User: How can a nanobody grip a small, largely helical surface where charged, polar and greasy side chains sit close together? The target is a DUF3606 domain-containing protein from Bradyrhizobium.

Target sequence: MLSSRPPRPIRTTLDLANAVQVKSVRRRLRISNTDLVRIVDKIGNSLTAIEKEVEIEKLTVQQCNAKDTPTTLE

Starting nanobody: QVQLVESGGGLVQPGGSLRLSCAASGFTVSDYLMIWVRQAPGKGPEWIAYILGSRGSIRDDSTKGRFTISRDNAKNTLYLQMTSLKPEDTALYYCARDAYGQDADLYRGPGTQVTVSS

Predicted structure:
Amino acid sequence: MLSSRPPRPIRTTLDLANAVQVKSVRRRLRISNTDLVRIVDKIGNSLTAIEKEVEIEKLTVQQCNAKDTPTTLE
Amino acid sequence: QVQLVESGGGLVQPGGSLRLSCAASGFTVSDYLMIWVRQAPGKGPEWIAYILGSRGSIRDDSTKGRFTISRDNAKNTLYLQMTSLKPEDTALYYCARDAYGQDADLYRGPGTQVTVSS
């Protein structure tokens, strides 16, 4: 049933400028702000894609302690 | 201890420019997500810019093209260059560092007031 709804369904994207939404999403997914920003930079701001990526990365983090893996970061 | 101290705010006329500084101590700014946040009266906080690694990003369409985020790693300092300021940019501006799941989701400073008024 089509009506005057916007092109996107409610809350399908994350707006990083909206600190309230960021906090709500971060808490629901139980990730840091750094992880959320990194994921958005990697895959875009689709909530579905972000949620999928978070689930994948949580499995990886369980195998490695946070920030103690050999990485190429600065 | 983690500490962030903002400076550079003040009263400025529309069309003016300001450069905000955020001096950090107790950690290395280049190792963390750093964010400029503003809060105007009657509005929620806005993440207007962030920098992680080598890239900075401006998140608010209304500031696009007018604000630039940068970092000076030698001084351990974050900057926000603001140009073409408008009355709607009036807000408390503060910088923040991710707290990695602490009860408070960010470490932040007390902020610096920017007031754009003729």

Reply: It has to cover the greasy groups while giving polar groups partners to replace the water they lose. Every structure and binding effect discussed here is predicted by computation, not measured. Each mutant is built on, and compared with, the best design so far, called the incumbent. Numbering is sequential along each chain, with no antibody scheme.

User: What does L106D do in the binder's CDR3?

Reply: L106 only grazes target N33. The mutation is predicted to destabilize the complex greatly, and no reliable pose emerges. Aspartate may bring a charge to the interface without finding a partner for it.

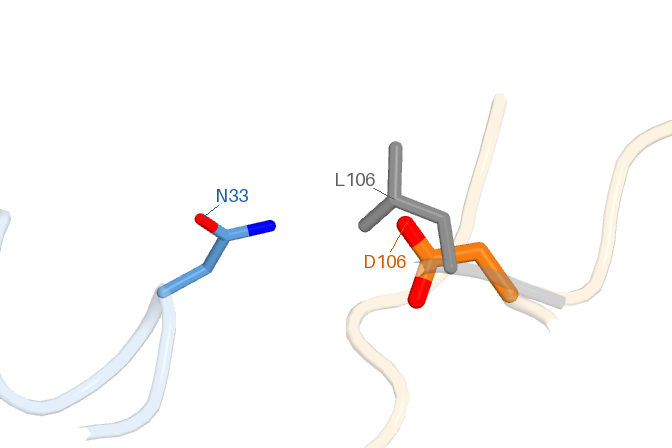
L106D beside target N33, with the old side chain gray, the new one orange and target residues blue. The close-ups each come from a single predicted structure, whose polar contacts are dashed; the discussion ignores those that don't recur across predictions.

User: And L52R, in CDR2?

Reply: L52 rests against target R38. Predicted binding is sharply reduced. The model finds no convincing arrangement, plausibly because the two arginines repel each other.

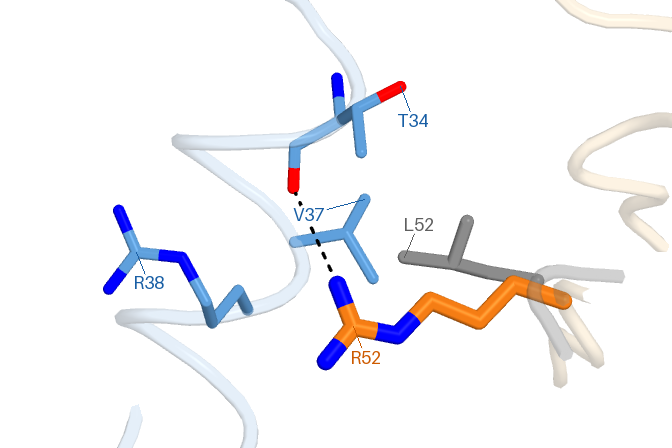
L52R with target T34, V37 and R38.

User: What about L106E?

Reply: This again replaces the leucine that brushes target N33. On the starting design, it is computed to be highly unfavorable. There is no dependable pose to inspect, but the longer acid may also go unpaired in this version of the loop.

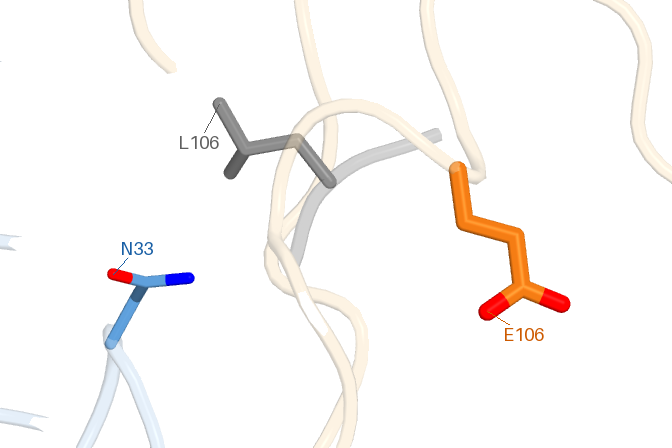
L106E overlaid on the earlier pose, near target N33.

User: How does L52W fare?

Reply: Tryptophan replaces the leucine lying on target R38. The mutant is far less likely to bind, by the model, and has no clear placement. The double ring may be too bulky here.

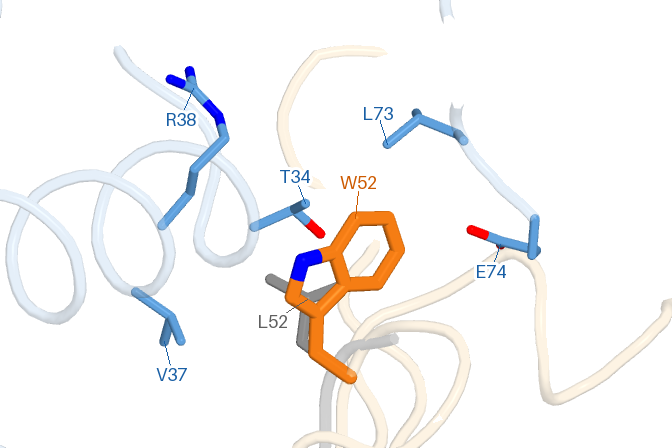
L52W overlaid on the earlier pose, with target T34, V37, R38, L73 and E74.

User: What happens with Y50L?

Reply: Y50, in CDR2, packs against target L16 and V37 and hydrogen-bonds to target D41. Leucine is predicted to weaken binding severely, leaving no trustworthy pose. It keeps the greasiness but lacks both the flat ring and the hydroxyl, and either loss could matter.

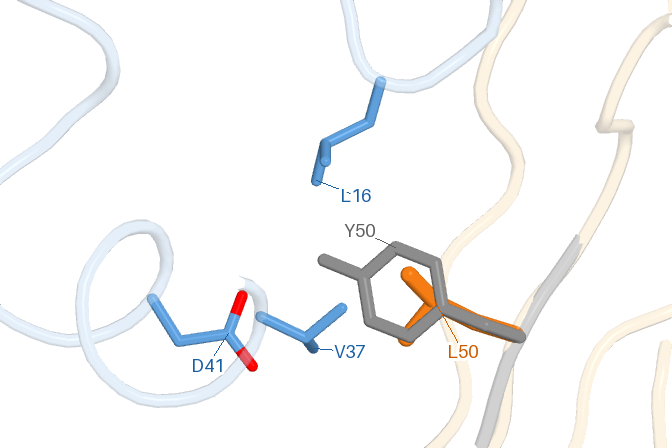
Y50L overlaid on the earlier pose, with target L16, V37 and D41.

User: And D98T, in CDR3?

Reply: D98 sits against target N33 and hydrogen-bonds to target N33 and T34, including the latter's backbone. Predicted binding is greatly reduced, and the pose becomes uncertain. One hydroxyl probably cannot replace a carboxylate that accepts hydrogen bonds from several directions.

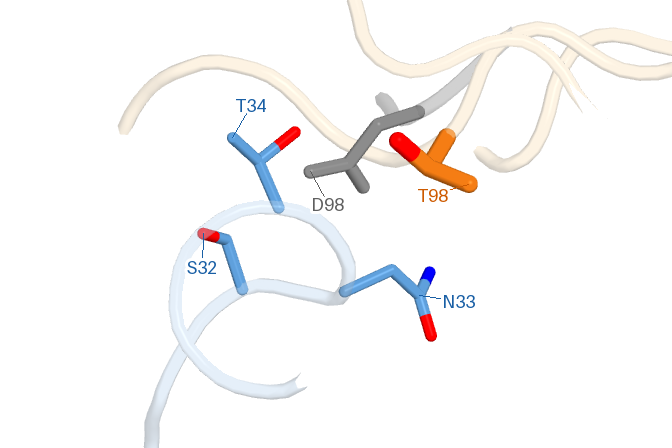
D98T overlaid on the earlier pose, with target S32, N33 and T34.

User: What does Q102Y do?

Reply: Q102, in CDR3, has no lasting contact with the target. The mutation is predicted to stabilize the complex, so this mutant replaces the starting design as incumbent. Y102 lies against target R26, R27, R30 and I31, hydrogen-bonds to R30, and uses its backbone to bond to R26. Aromatic rings pack well on arginine's long stem and flat tip, which likely explains the gain.

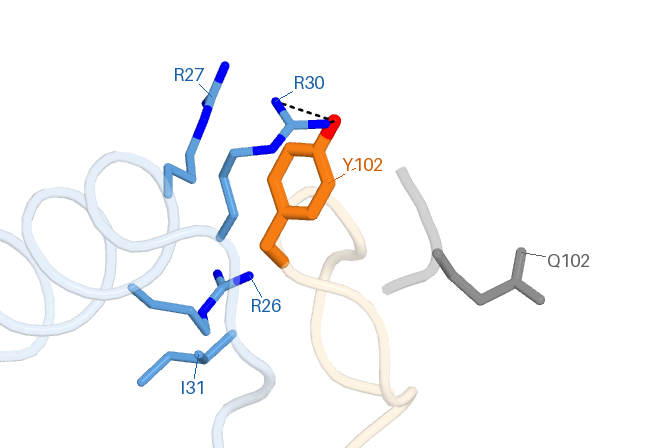
Q102Y with target R26, R27, R30 and I31, the old binder overlaid on the new pose.

User: And G101S, next door?

Reply: G101 makes a backbone hydrogen bond to target R26. Predicted binding is improved, and S101 joins Y102 in the incumbent. That bond persists, while binder D103 gains a backbone hydrogen bond to target R27. Serine adds no contact itself, so it may help by making the loop less flexible.

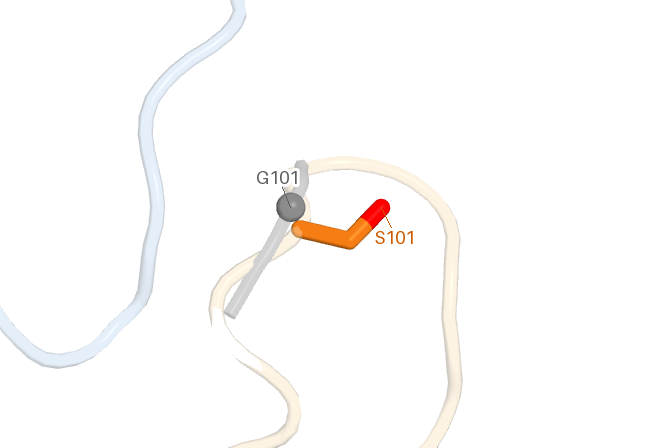
G101S, with no target residue close enough to be drawn.

User: What about L33T, in CDR1?

Reply: Binder L33 covers target N33, T34 and V37. Threonine is computed to be very unfavorable, with no credible pose. Being shorter and more polar, it probably leaves this patch poorly covered.

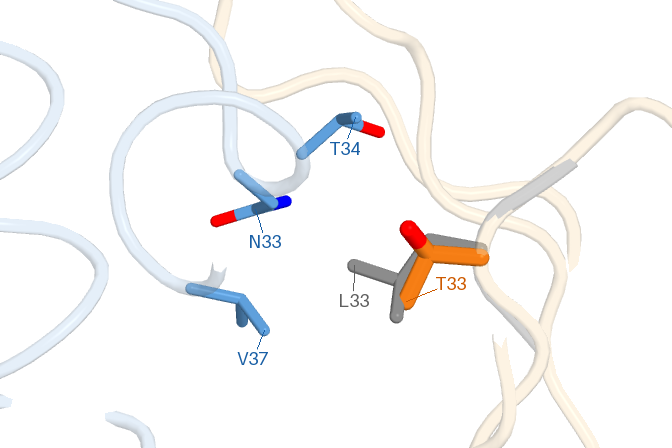
L33T overlaid on the earlier pose, with target N33, T34 and V37.

User: What does L106E do with G101S/Q102Y in place?

Reply: L106 still makes only glancing contact with target N33. This time the mutation is predicted to strengthen binding, and it is carried forward. E106 forms a salt bridge with target R26 and a hydrogen bond to target N33. Binder D105 also regains a bridge to R26 that it has in the starting design. The same mutation thus has opposite effects in two backgrounds. G101S/Q102Y probably positions the loop so that glutamate can reach a partner, though neither mutation can be credited alone.

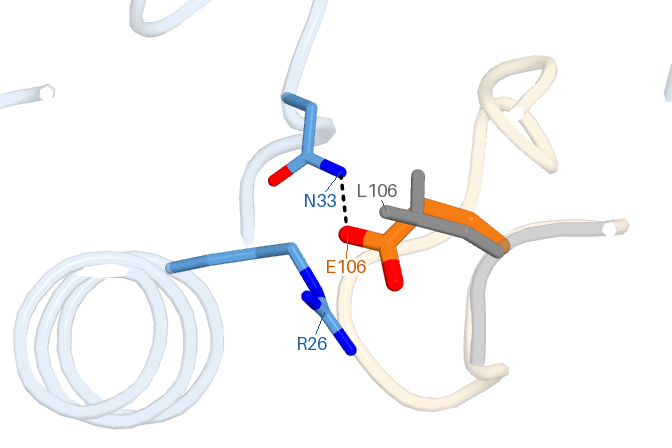
L106E with target R26 and N33.

User: And E106D?

Reply: E106 links target R26 and N33. Shortening it is predicted to destabilize the complex markedly. D106 keeps the N33 hydrogen bond but loses the salt bridge. Binder D105 also loses its bridge to R26, and binder D98 its hydrogen bond to N33. The charge is the same, so reach seems to be what matters.

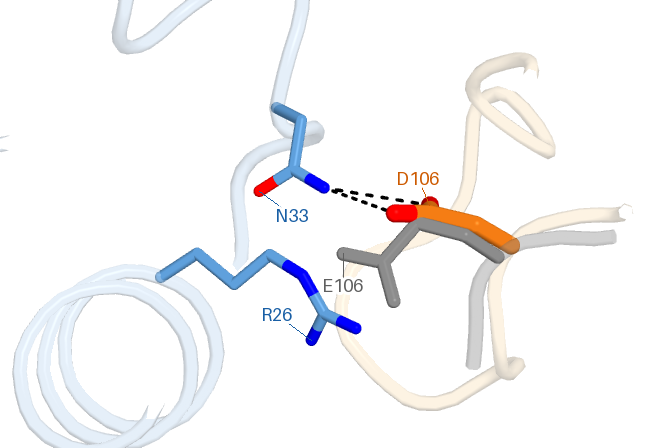
E106D with target R26 and N33.

User: How does L52Y compare?

Reply: In the incumbent, L52 leans on target T34. Predicted binding is essentially unchanged, so leucine stays. Tyrosine leans on the same residue, apparently fitting without adding anything. It is smaller than tryptophan, but the backgrounds also differ, so size may not be the whole explanation.

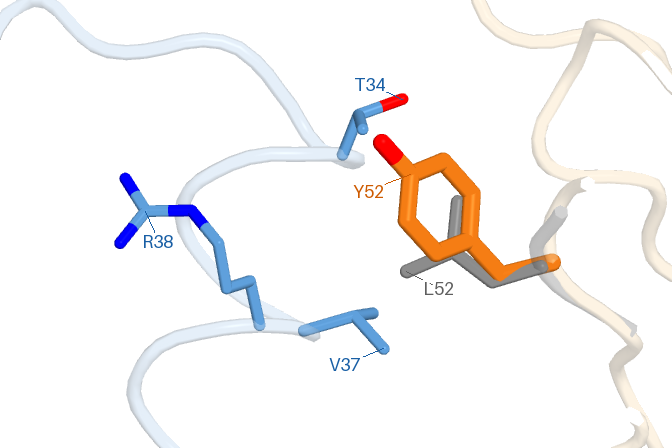
L52Y with target T34, V37 and R38.

User: What about S101Y?

Reply: S101 holds target R26 through a backbone hydrogen bond. By the model, the tyrosine mutant is much less likely to bind, and its position is unresolved. A large ring may distort a stretch of loop that accommodates glycine or serine.

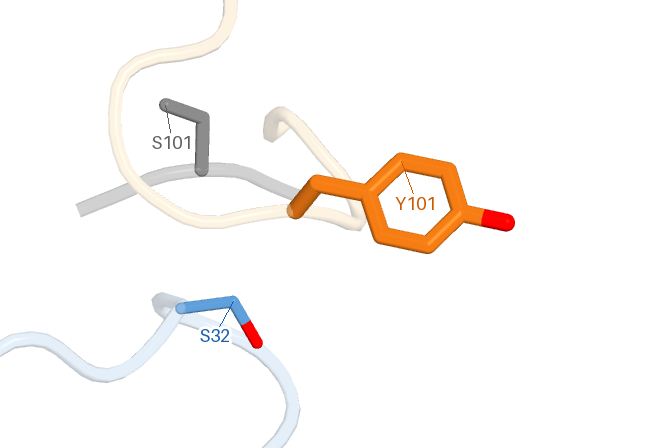
S101Y with target S32.

User: And D98K?

Reply: D98 is hydrogen-bonded to target N33 and T34. Reversing its charge is computed to be strongly unfavorable. The binder adopts a different pose, with K98 bonding to the backbone of target T72. Lysine's side chain cannot accept hydrogen bonds, so the new contact likely reflects a lost anchor.

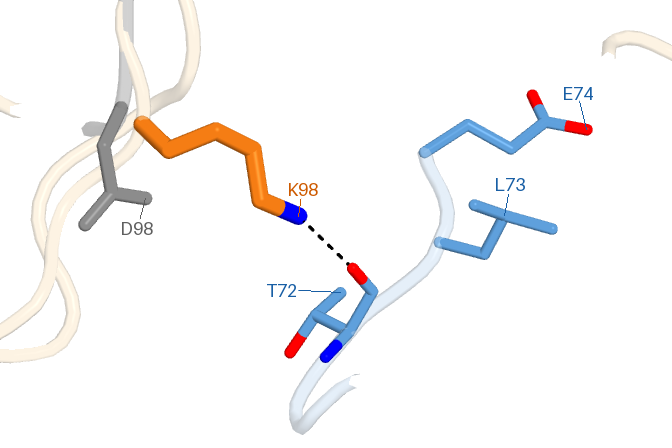
D98K with target T72, L73 and E74, the old binder overlaid on the new pose.

User: What does D105T do?

Reply: D105, in CDR3, now forms salt bridges with target K23 and R26. Threonine is predicted to weaken binding greatly, and no firm pose results. A neutral hydroxyl presumably cannot balance those neighbouring positive charges.

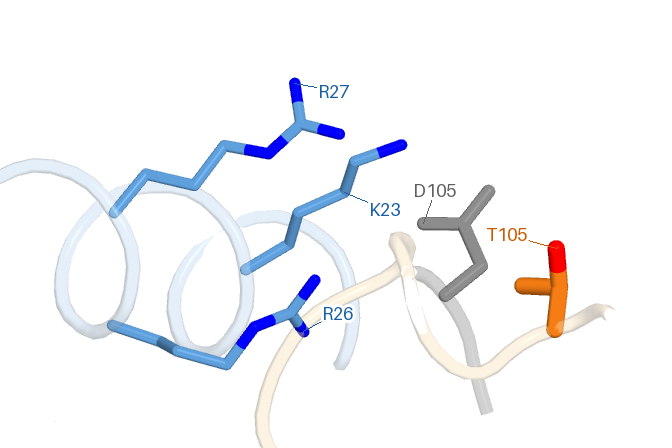
D105T overlaid on the earlier pose, with target K23, R26 and R27.

User: How about D98P?

Reply: This removes the carboxylate that holds target N33 and T34. Predicted binding is drastically reduced, with no well-defined complex. Proline's side chain cannot make those hydrogen bonds, and it may also strain the base of CDR3.

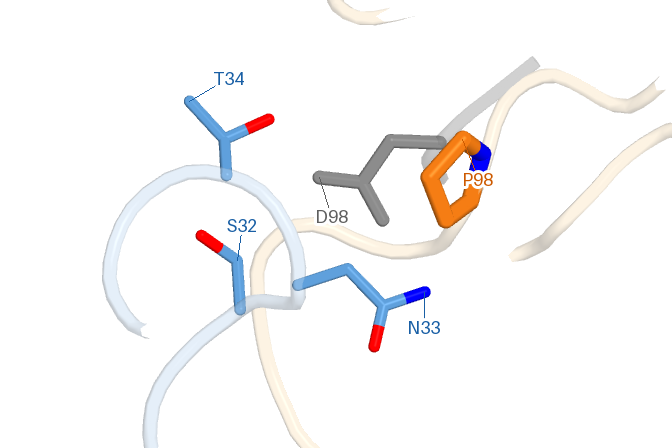
D98P overlaid on the earlier pose, with target S32, N33 and T34.

User: And D105I?

Reply: Isoleucine replaces the acid paired with target K23 and R26. It is predicted to destabilize the complex severely, and the binder cannot be placed reliably. Since polar and greasy replacements both fare badly, the lost charge is the likely cause, although both also branch near the backbone.

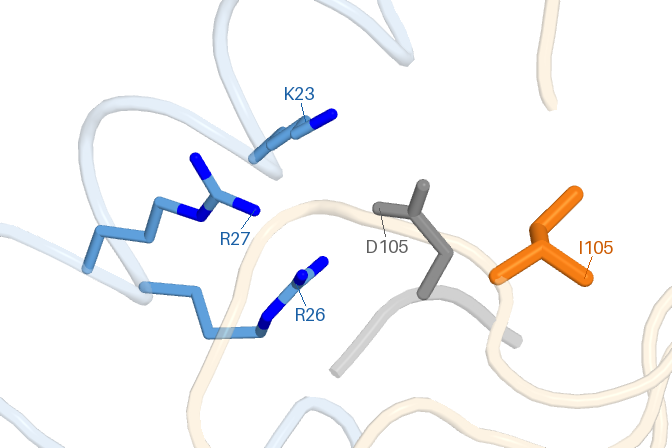
D105I overlaid on the earlier pose, with target K23, R26 and R27.

User: What happens with Y100Q?

Reply: Y100, in CDR3, rests on target T34. The mutation is computed to be about neutral, and the incumbent keeps tyrosine. Q100 only skims target S32 and T34, which suggests that the ring's packing contributes little.

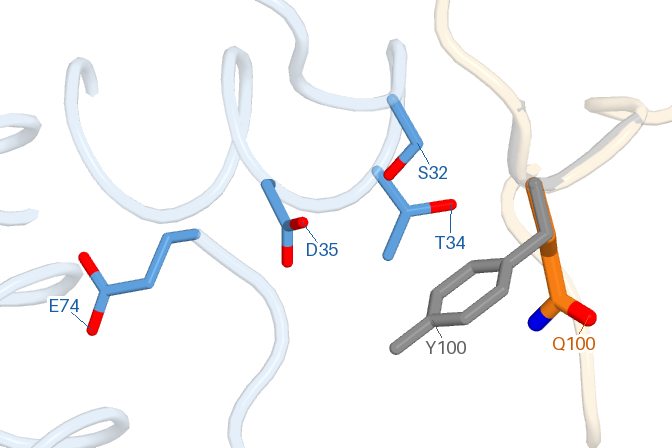
Y100Q with target S32, T34, D35 and E74.

User: And L52D?

Reply: L52 lies against target T34. The model makes this mutant far less likely to bind and gives it no settled pose. Aspartate probably sacrifices nonpolar packing while adding a charge that is costly to shield from water.

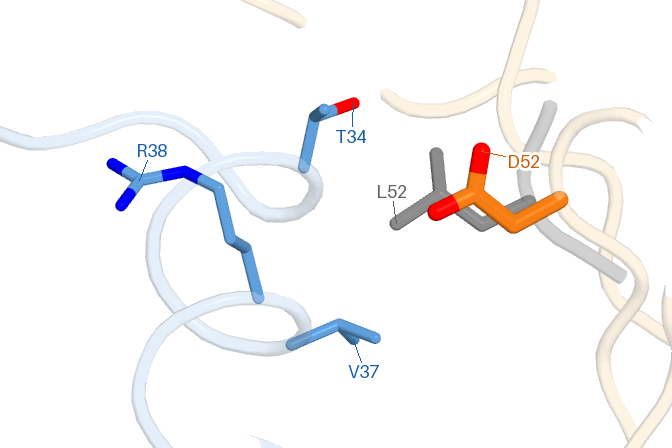
L52D overlaid on the earlier pose, with target T34, V37 and R38.

User: Which design comes out best overall?

Reply: It is G101S/Q102Y/L106E. Its predicted binding is greatly improved over the start, and its interface is modelled with confidence.

Its sequence: QVQLVESGGGLVQPGGSLRLSCAASGFTVSDYLMIWVRQAPGKGPEWIAYILGSRGSIRDDSTKGRFTISRDNAKNTLYLQMTSLKPEDTALYYCARDAYSYDADEYRGPGTQVTVSS

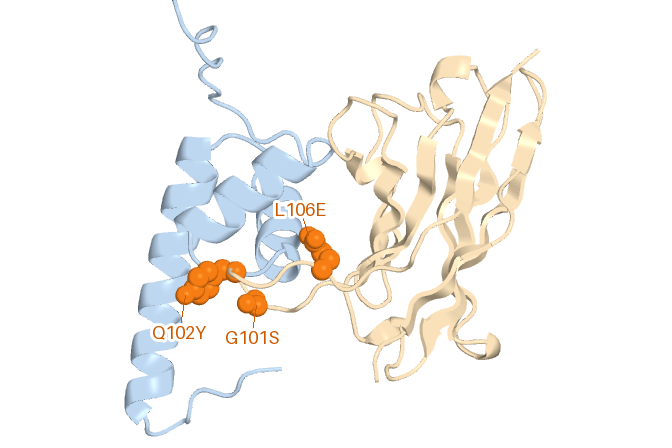
The whole final complex, with the target pale blue, the binder pale orange and the G101S/Q102Y/L106E side chains as orange spheres.

User: So what does this target want from a binder?

Reply: The predictions favor a CDR3 that meets the target's basic patch with an aromatic ring and well-placed acids. Binder Y102 lies among target R26, R27 and R30. Binder D103 pairs with target R27, D105 with target K23 and R26, and E106 with target R26. Position 106 needs glutamate's length, and that acid is favored only in the loop carrying the small S101 and aromatic Y102.

Nearby, the predictions favor aspartate at binder position 98 to hydrogen-bond with target N33 and T34, leucine at 33 to cover them and target V37, and tyrosine at 50 to span target L16, V37 and D41. Binder framework residues P45 and W47 add packing and backbone hydrogen bonds to target A19 and A17 respectively, though no mutant tests them. There is some latitude at binder positions 52, which takes leucine or tyrosine, and 100, which takes tyrosine or glutamine.

In the binder, the predictions argue against replacing D98, removing the charge at 105, shortening L33, Y50 or E106, placing a large ring at 101, or putting a charge or tryptophan at 52.